Substitutions in a nanobody against a Nitrospira chemoreceptor zinc-binding domain-containing protein

Target sequence: MSNIIEQIDKAIGAHGAWKVKLRQNIDGTLALVPAEVGVDNRCEFGKWLYSLAGTPAASDPYYKEILELHKAFHKVAATVVTKVQSGDKPGAEASIGLKGDYTAASSKLTAKMMEWKRTAPKAA

Starting nanobody (VHH): QLQLVESGGGLVQAGGSMRLSCAASGSIVSYTMGWHRQAPGKQRELVAAIFAGLADYDDSVKGRFTISRDNTKNTVYLQMNSLKVEDTAVYYCARGEYYNYNFQYWGQGTQVTVSS

Predicted structure:
Amino acid sequence: MSNIIEQIDKAIGAHGAWKVKLRQNIDGTLALVPAEVGVDNRCEFGKWLYSLAGTPAASDPYYKEILELHKAFHKVAATVVTKVQSGDKPGAEASIGLKGDYTAASSKLTAKMMEWKRTAPKAA
Amino acid sequence: QLQLVESGGGLVQAGGSMRLSCAASGSIVSYTMGWHRQAPGKQRELVAAIFAGLADYDDSVKGRFTISRDNTKNTVYLQMNSLKVEDTAVYYCARGEYYNYNFQYWGQGTQVTVSS
């Protein structure tokens, strides 16, 4: 628990950068694999979240909600990659646009991470 | 406390152009900057956002509005072309943390009125 604030700060930056990666995938300058993008346990934040299982942090309602939102974020990011592979670039662009489902998932996750950061206990 | 101050609003005829400016009292580097608008009796809506050279636009303004920034002046701009009466609103500059559209800091707004 002593590093929750640090891990959240890193996660907000890392997950925010996904918009750039998805734009590059749409443009054809970065190859992505939907099955790799869609899993929530291979990024550094995901690894850290799952490492908290069995600790007091795992009982925190914020932890539980963020785990679900993070899983949903990776699923929707993978749908963007799948749309690109199937030739649906307009659908992929809409998803990462202002009102798209990727954007909604990203904003929801980040807002909850910021809420958890404000309430997280500081390490003694 | 970060302050955001909008300027450049006013009265313009339909079909005209106007540029809004937003001066920040601190750095805008590494942040998402956005322009929102609120017409009378309507909810505030995000119309343009910029981060790291990537700009996103609401469909109602795409192709007519351009968001840009000058990091050395801590200033964000909204170039508005082909203005319509429906663009009449108070326009607000906002800053959000990192790669997201959750905005925490807001300017006081500048009125844009488009007459027919």
């Amino acid at each position: 628990m002593s590093n929750i604030i640090e891990q959240i700060d890193k996660a907000i930056g890392a997950h925010g950068a996904w918009k750039v990666k998805l734009r590059q995938n749409i443009d054809g300058t970065l190859a992505l694999v939907p099955a790799e993008v869609g899993v929530d346990n291979r990024c550094e934040f995901g690894k850290w979240l799952y490492s908290l299982a069995g600790t007091p942090a795992a009982s925190d309602p914020y932890y539980k909600e963020i785990l679900e939102l993070h899983k949903a974020f990776h699923k929707v990011a993978a749908t963007v990659v799948t749309k690109v592979q199937s030739g649906d670039k307009p659908g992929a662009e809409a998803s990462i646009g202002l009102k798209g489902d990727y954007t909604a998932a990203s904003s929801k996750l980040t807002a909850k991470m910021m809420e958890w950061k404000r309430t997280a206990p500081k390490a003694a | 406390q970060l302050q955001l101050v909008e300027s450049g609003g006013g009265l313009v005829q339909a079909g005209g152009s106007m540029r809004l400016s937003c001066a920040a009292s601190g750095s805008i580097v590494s942040y998402t900057m956005g322009w929102h608008r609120q017409a009378p009796g309507k909810q505030r809506e995000l119309v343009a956002a910029i981060f790291a050279g990537l700009a996103d636009y609401d469909d109602s303004v795409k192709g007519r509005f351009t968001i840009s920034r000058d990091n050395t002046k801590n200033t964000v701009y909204l170039q508005m072309n082909s203005l319509k009466v429906e663009d009449t609103a108070v326009y607000y500059c906002a800053r959000g943390e990192y790669y997201n559209y959750n905005f925490q800091y807001w300017g006081q707004g500048t009125q844009v009125t488009v007459s027919s």

The site spans helical parts of the target, including Ile12, Lys19, Val20, Thr103 and Ser107, and a loop carrying Leu98 and Lys99. The nanobody meets it mainly through its CDR2 and CDR3 loops. Numbering is sequential along each chain, not by an antibody scheme. All structures and effects on binding are computed estimates, not measurements. Each trial alters the template, meaning the best design so far.

1. Binder Tyr98 rests on target Ile12 and Gly13, while binder Tyr101 hydrogen-bonds to target Lys19 and lies against Leu98 and Thr103. Does Tyr98Asn/Tyr101Gln improve predicted binding over the starting template? Yes, it does, and the variant becomes the template. Asn98 hydrogen-bonds to target Thr110, and Gln101 to the backbone of target Leu98. Smaller polar side chains may fit here better than rings, though neither substitution is tested alone.

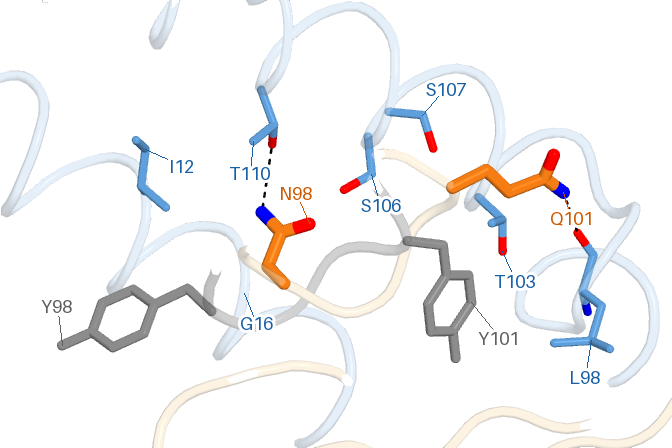
Tyr98Asn/Tyr101Gln, with old side chains gray, new ones orange, and target residues including Ile12, Leu98 and Thr110 blue. Dashes in these pictures mark polar contacts in a single prediction; the description keeps to bonds found in a majority of the models.

2. Binder Phe51 touches target Gly16, and binder Asp56 forms a salt bridge with target Lys19 while contacting Leu98. Does Phe51Tyr/Asp56Asn raise predicted binding? It doesn't; it lowers it sharply, and the template stays. The variant cannot be placed reliably on the target. Asparagine keeps aspartate's shape without its charge, making loss of the salt bridge a plausible cause.

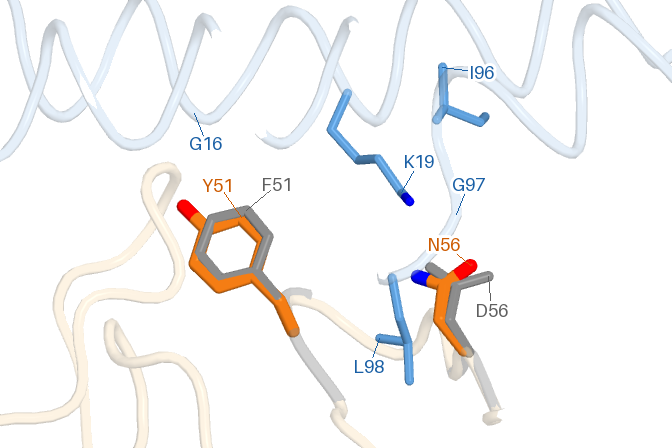
Phe51Tyr/Asp56Asn laid onto the template's pose, near target Gly16, Lys19 and Leu98.

3. Binder Leu54 lies across target Lys19, Val20 and Arg23, and binder Asn100 meets target Ser107. Would Leu54Ile/Asn100Gly make modelled binding worse or better? Better, and both substitutions carry forward. Ile54 keeps the same partners, Gly100 only grazes target Ser107, and binder Asn98 moves from target Thr110 to Ile12. Isoleucine may fit more snugly, or glycine may let CDR3 settle differently.

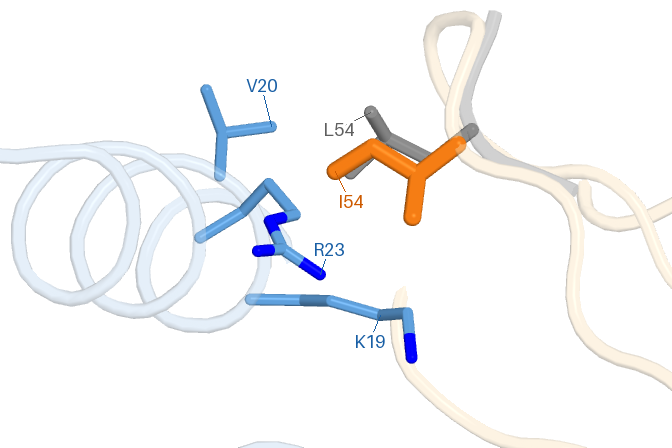
Leu54Ile beside target Lys19, Val20 and Arg23.

4. Binder Ala49 just brushes target Leu98, and binder Asp58 forms a salt bridge with target Lys99. Is Ala49Ile/Asp58Leu predicted to be a stronger or weaker binder than the template? Much weaker, so it is dropped. No dependable bound structure emerges. Leucine cannot pair with lysine's charge, and the larger isoleucine might also crowd the target loop.

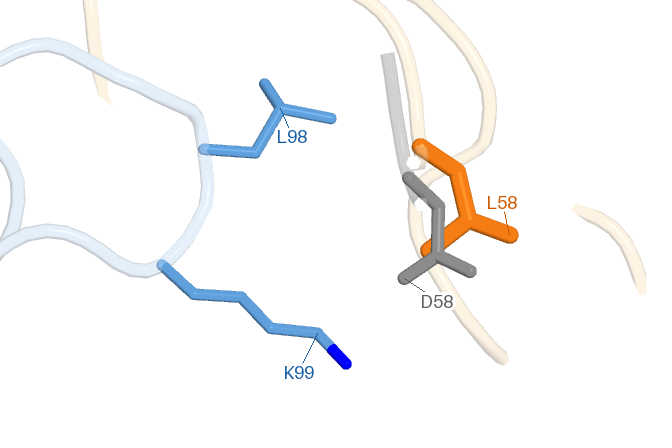
Asp58Leu with target Leu98 and Lys99.

5. Binder Phe51 now contacts target Gly16 and Lys19, the lysine that binder Asp56 pairs with. Would you expect Phe51Thr/Asp56Gln to loosen the binder's hold? Yes, the predicted hold loosens greatly, and the template stands. Thr51 touches only target Lys19. Gln56 hydrogen-bonds to that lysine and to the backbone of target Ile96, but these neutral bonds may be a poor exchange for a salt bridge.

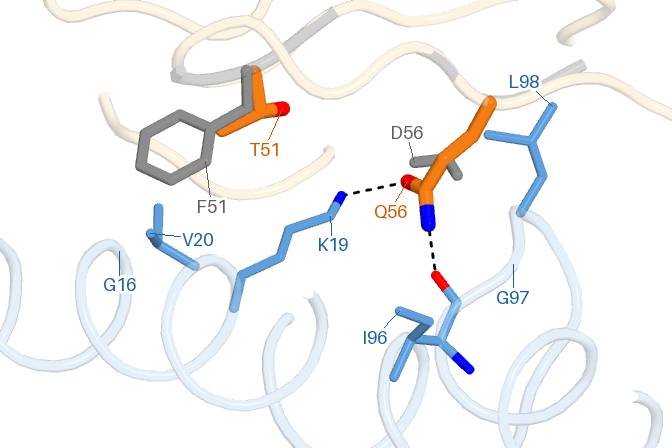
Phe51Thr/Asp56Gln near target Gly16, Lys19, Ile96 and Leu98.

6. Binder Asn102 hydrogen-bonds to the backbone of target Ser107 and touches Ala111 and Met114; binder Phe51 sits on target Gly16 and Lys19. True or false: Phe51His/Asn102His is predicted to bind less tightly than the template? True, and it is set aside. His51 scarcely reaches target Gly16, while His102 contacts target Thr110 and Ala111 without the backbone hydrogen bond. That missing bond may account for part of the decline.

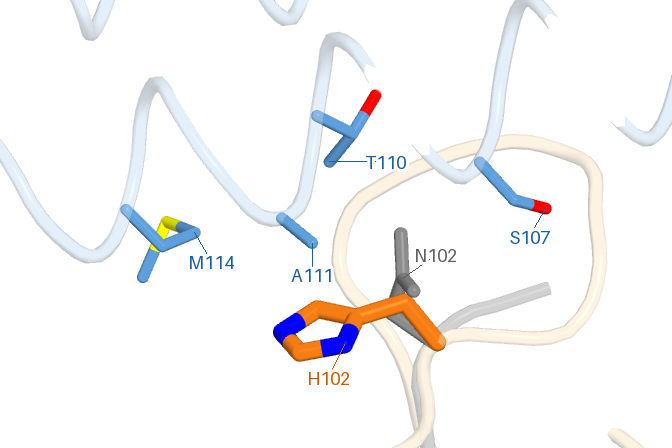
Asn102His among target Ser107, Thr110, Ala111 and Met114.

7. Binder Gln104 leans on target Met114, and binder Phe51 on target Gly16 and Lys19. Does Phe51Met/Gln104Ala improve computed binding? No, it is on a par with the template, which is kept. Met51 still touches target Lys19, Ala104 has no lasting contact, and binder Glu97 and Asn102 lose some packing. Neither the ring at 51 nor the glutamine at 104 seems essential.

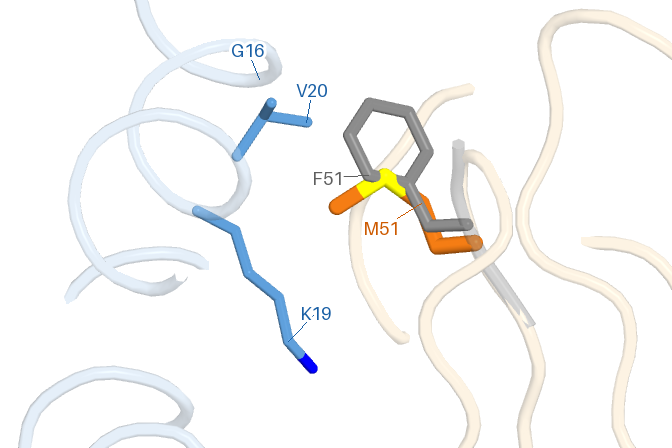
Phe51Met beside target Gly16, Lys19 and Val20.

8. Binder Tyr57 grazes target Leu98, while binder Gln101 touches target Thr103 and hydrogen-bonds through its own backbone to target Ser107. Does Tyr57Arg/Gln101Asn raise predicted binding? It doesn't; binding is flat, and the template is unchanged. Arg57 remains at the margin. Asn101 gives up the Thr103 contact but keeps the backbone bond, suggesting that a shorter amide is tolerated.

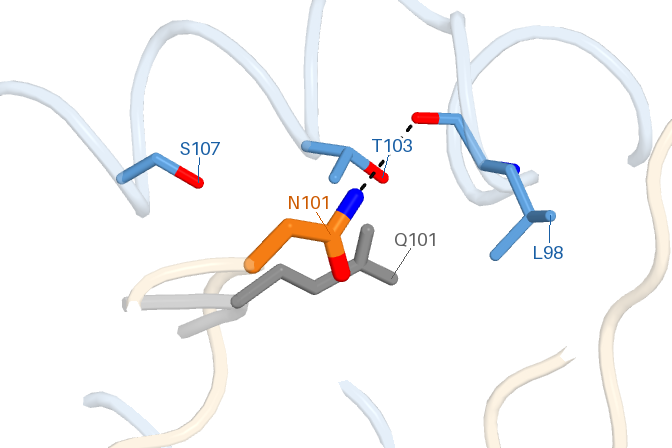
Gln101Asn with target Leu98, Thr103 and Ser107.

9. Binder Tyr57 and Gly100 make only glancing contact with target Leu98 and Ser107, respectively. Would Tyr57Trp/Gly100Tyr make predicted binding worse or better? Far worse, and neither is kept. The modelled complex is too uncertain to assign contacts. A ring replacing glycine could crowd the target or distort CDR3, though the tryptophan may contribute too.

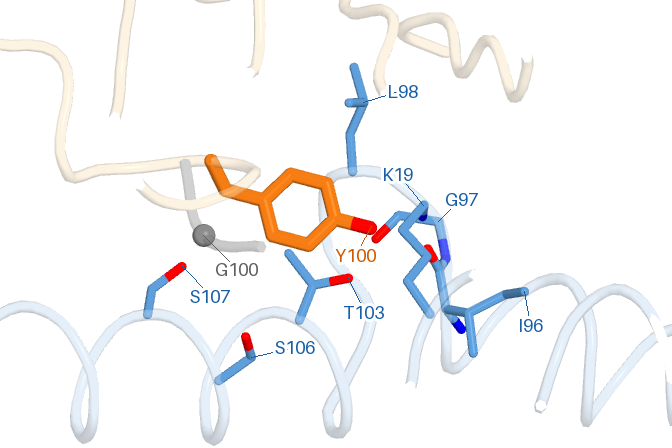
Gly100Tyr overlaid on the template's pose, near target Leu98, Thr103 and Ser107.

10. Binder Ile54 covers target Lys19, Val20 and Arg23, and binder Gln101 meets target Thr103 and Ser107. Is Ile54Leu/Gln101Tyr, which restores two starting residues, a stronger or weaker binder than the template? Weaker, by prediction, so the template holds. Leu54 keeps the same neighbours. Tyr101 lies against target Leu98 and Thr103 but loses the backbone bond to Ser107, which makes it the likelier cause.

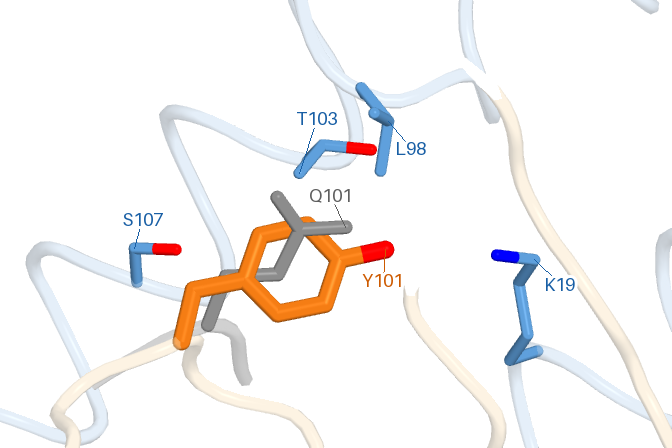
Gln101Tyr near target Lys19, Leu98, Thr103 and Ser107.

11. Binder Ala49 hardly reaches target Leu98, and binder Phe51 contacts target Gly16 and Lys19. Would you expect Ala49Val/Phe51Tyr to loosen the hold? No, the modelled hold is about the same, and the template stays. Val49 makes fuller contact with target Leu98, while Tyr51 retains only target Gly16. Tolerance of tyrosine here points to Asp56Asn as the main problem in trial 2.

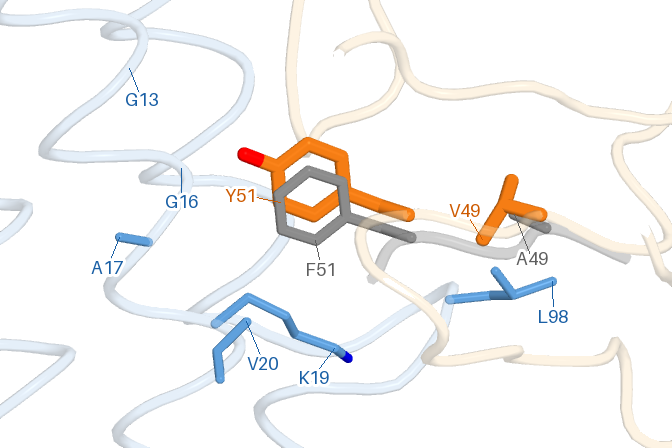
Ala49Val/Phe51Tyr with target Gly16, Lys19 and Leu98.

12. Binder Val29 has no consistent target contact, and binder Asn98 touches target Ile12. True or false: Val29Ser/Asn98Tyr is predicted to bind less tightly than the template? False; the two are roughly equal, and the template is retained. Ser29 likewise finds no partner, and Tyr98 also rests on target Ile12. Position 98 apparently accepts either residue, hinting that trial 1 owes more to Gln101.

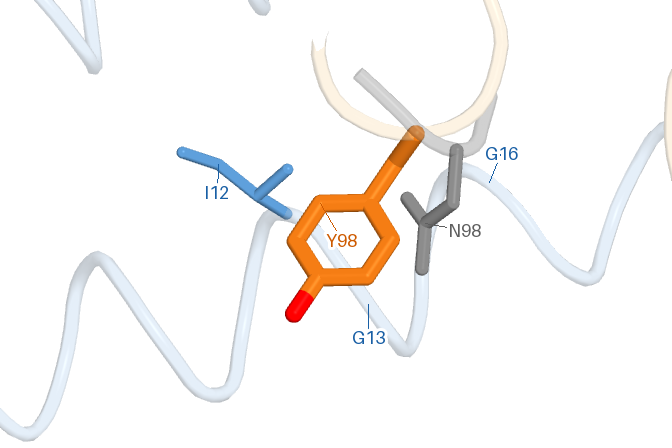
Asn98Tyr beside target Ile12, Gly13 and Gly16.

13. Binder Asp56 pairs with target Lys19, and the backbone of binder Tyr99 hydrogen-bonds to target Ser106. Does Asp56Val/Tyr99Leu improve predicted binding? No, it declines steeply, and the variant is discarded. Its position on the target is unresolved. Leucine could in principle keep a backbone bond, whereas valine cannot form a salt bridge, so position 56 is again suspect, although the lost ring may also matter.

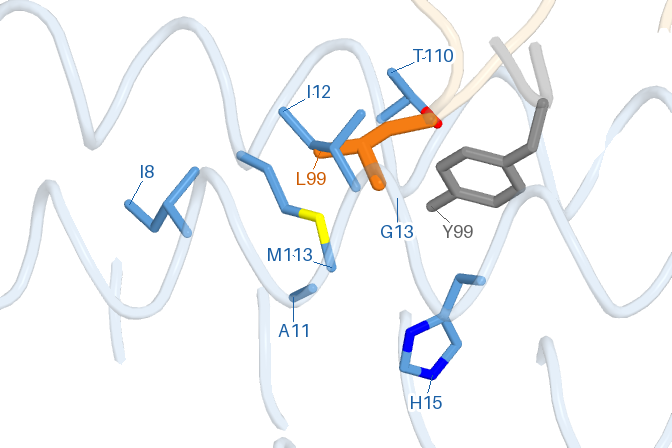
Tyr99Leu laid onto the template's pose, near target Ile12, His15 and Thr110.

14. Binder Phe51 lies against target Gly16 and Lys19, while binder Gly96 makes no stable target contact. Does Phe51Glu/Gly96Ala raise computed binding? It does, and this variant becomes the template. Glu51 only skims target Lys19 and Ala96 has no steady partner, so their own contacts do not explain the gain. Elsewhere, binder Glu97 gains a salt bridge with target Arg118, perhaps through a small shift in CDR3.

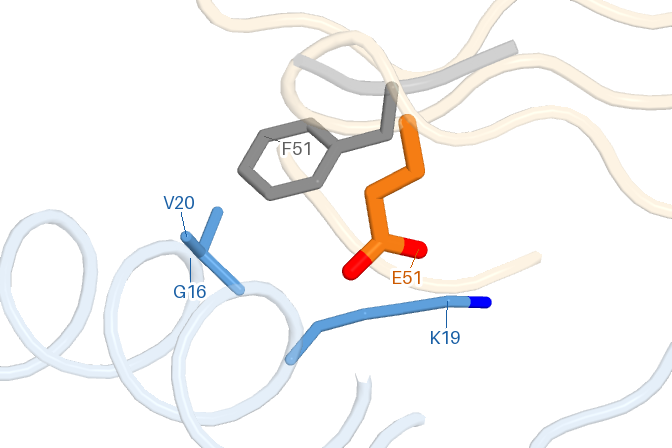
Phe51Glu with target Gly16, Lys19 and Val20.

15. Binder Ile54 rests on target Lys19, Val20 and Arg23; binder Glu97 touches target Met114 and pairs with Arg118. Would Ile54Asp/Glu97Phe make modelled binding worse or better? Much worse, leaving the template in place. Asp54 forms salt bridges with target Lys19 and Arg23 but leaves Val20, while Phe97 keeps target Met114 and loses Arg118. Binder Gln101 also loses its bond to the target Leu98 backbone. The new charge pairs apparently cannot offset these losses.

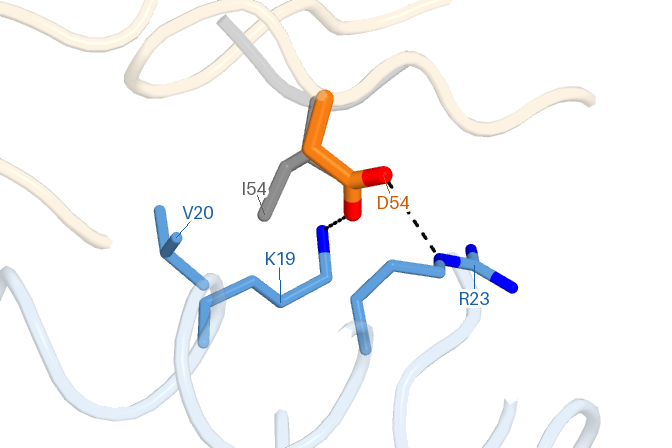
Ile54Asp beside target Lys19, Val20 and Arg23.

16. Binder Asp58 and Glu97 form salt bridges with target Lys99 and Arg118, respectively. Is Asp58Asn/Glu97Asp expected to be a stronger or weaker binder than the template? Far weaker, and it is not adopted. No trustworthy binding arrangement is found. One substitution removes a charge and the other shortens an acid's reach, so either or both bridges may fail.

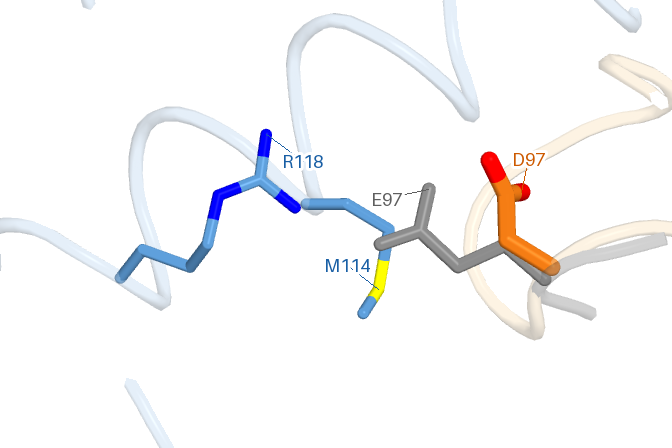
Glu97Asp overlaid on the template's pose, with target Met114 and Arg118.

17. Binder Ile54 spans target Lys19, Val20 and Arg23, and binder Asn102 bonds to the target Ser107 backbone and touches Ala111. Would you expect Ile54Gly/Asn102Phe to loosen the hold? Yes, the predicted hold loosens severely, and the template remains. The variant has no well-defined placement. Glycine removes a packing side chain and phenylalanine's ring cannot replace the hydrogen bond, so both could contribute.

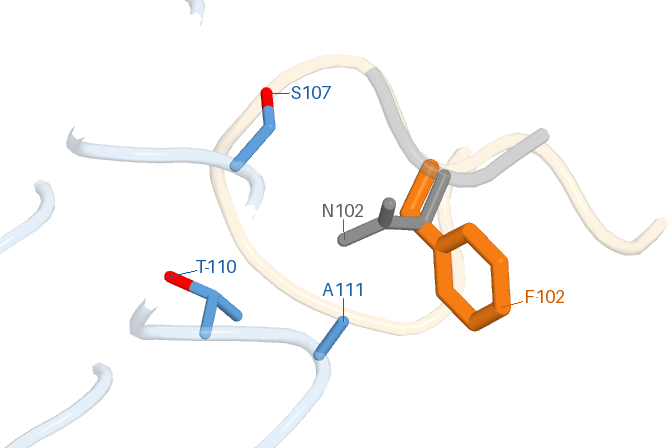
Asn102Phe near target Ser107, Thr110 and Ala111.

The best design overall comes from trial 14. It carries Phe51Glu/Leu54Ile/Gly96Ala/Tyr98Asn/Asn100Gly/Tyr101Gln, has a confidently modelled interface, and is predicted to bind far better than the start.

Final sequence: QLQLVESGGGLVQAGGSMRLSCAASGSIVSYTMGWHRQAPGKQRELVAAIEAGIADYDDSVKGRFTISRDNTKNTVYLQMNSLKVEDTAVYYCARAENYGQNFQYWGQGTQVTVSS

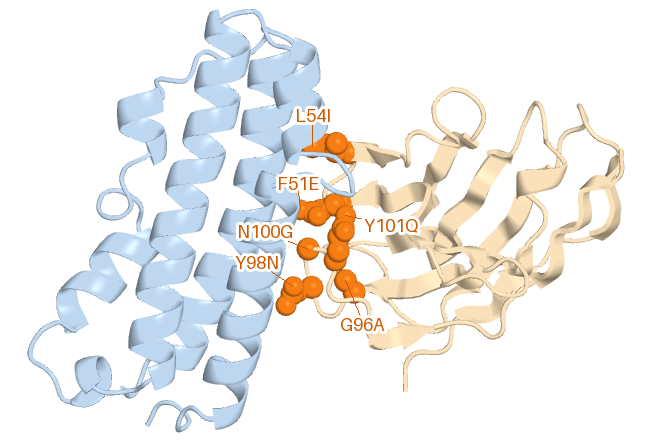
The final complex, with the target pale blue, the binder pale orange, and side chains that differ from the start as orange spheres.

What does this target want from a binder? The predictions favor acids facing its basic residues: binder Asp56 with target Lys19, Asp58 with target Lys99, and Glu97 with target Arg118. Every variant that replaces one of these acids fares far worse, although each also carries a second substitution.

They also favor a hydrophobic side chain such as isoleucine at binder position 54, over target Val20, while the binder's framework Leu46, never varied, rests on target Leu98. In CDR3 they favor glycine at 100, an amide at 101 and asparagine at 102, an arrangement that supports hydrogen bonds around target Ser107. Binder positions 51 and 98 appear more forgiving, and Glu51 and Ala96 are supported only as a pair.

The changes to avoid, on these predictions, are neutralizing or shortening the bridging acids, putting aspartate or glycine at binder position 54, and placing aromatic rings at binder positions 100 to 102.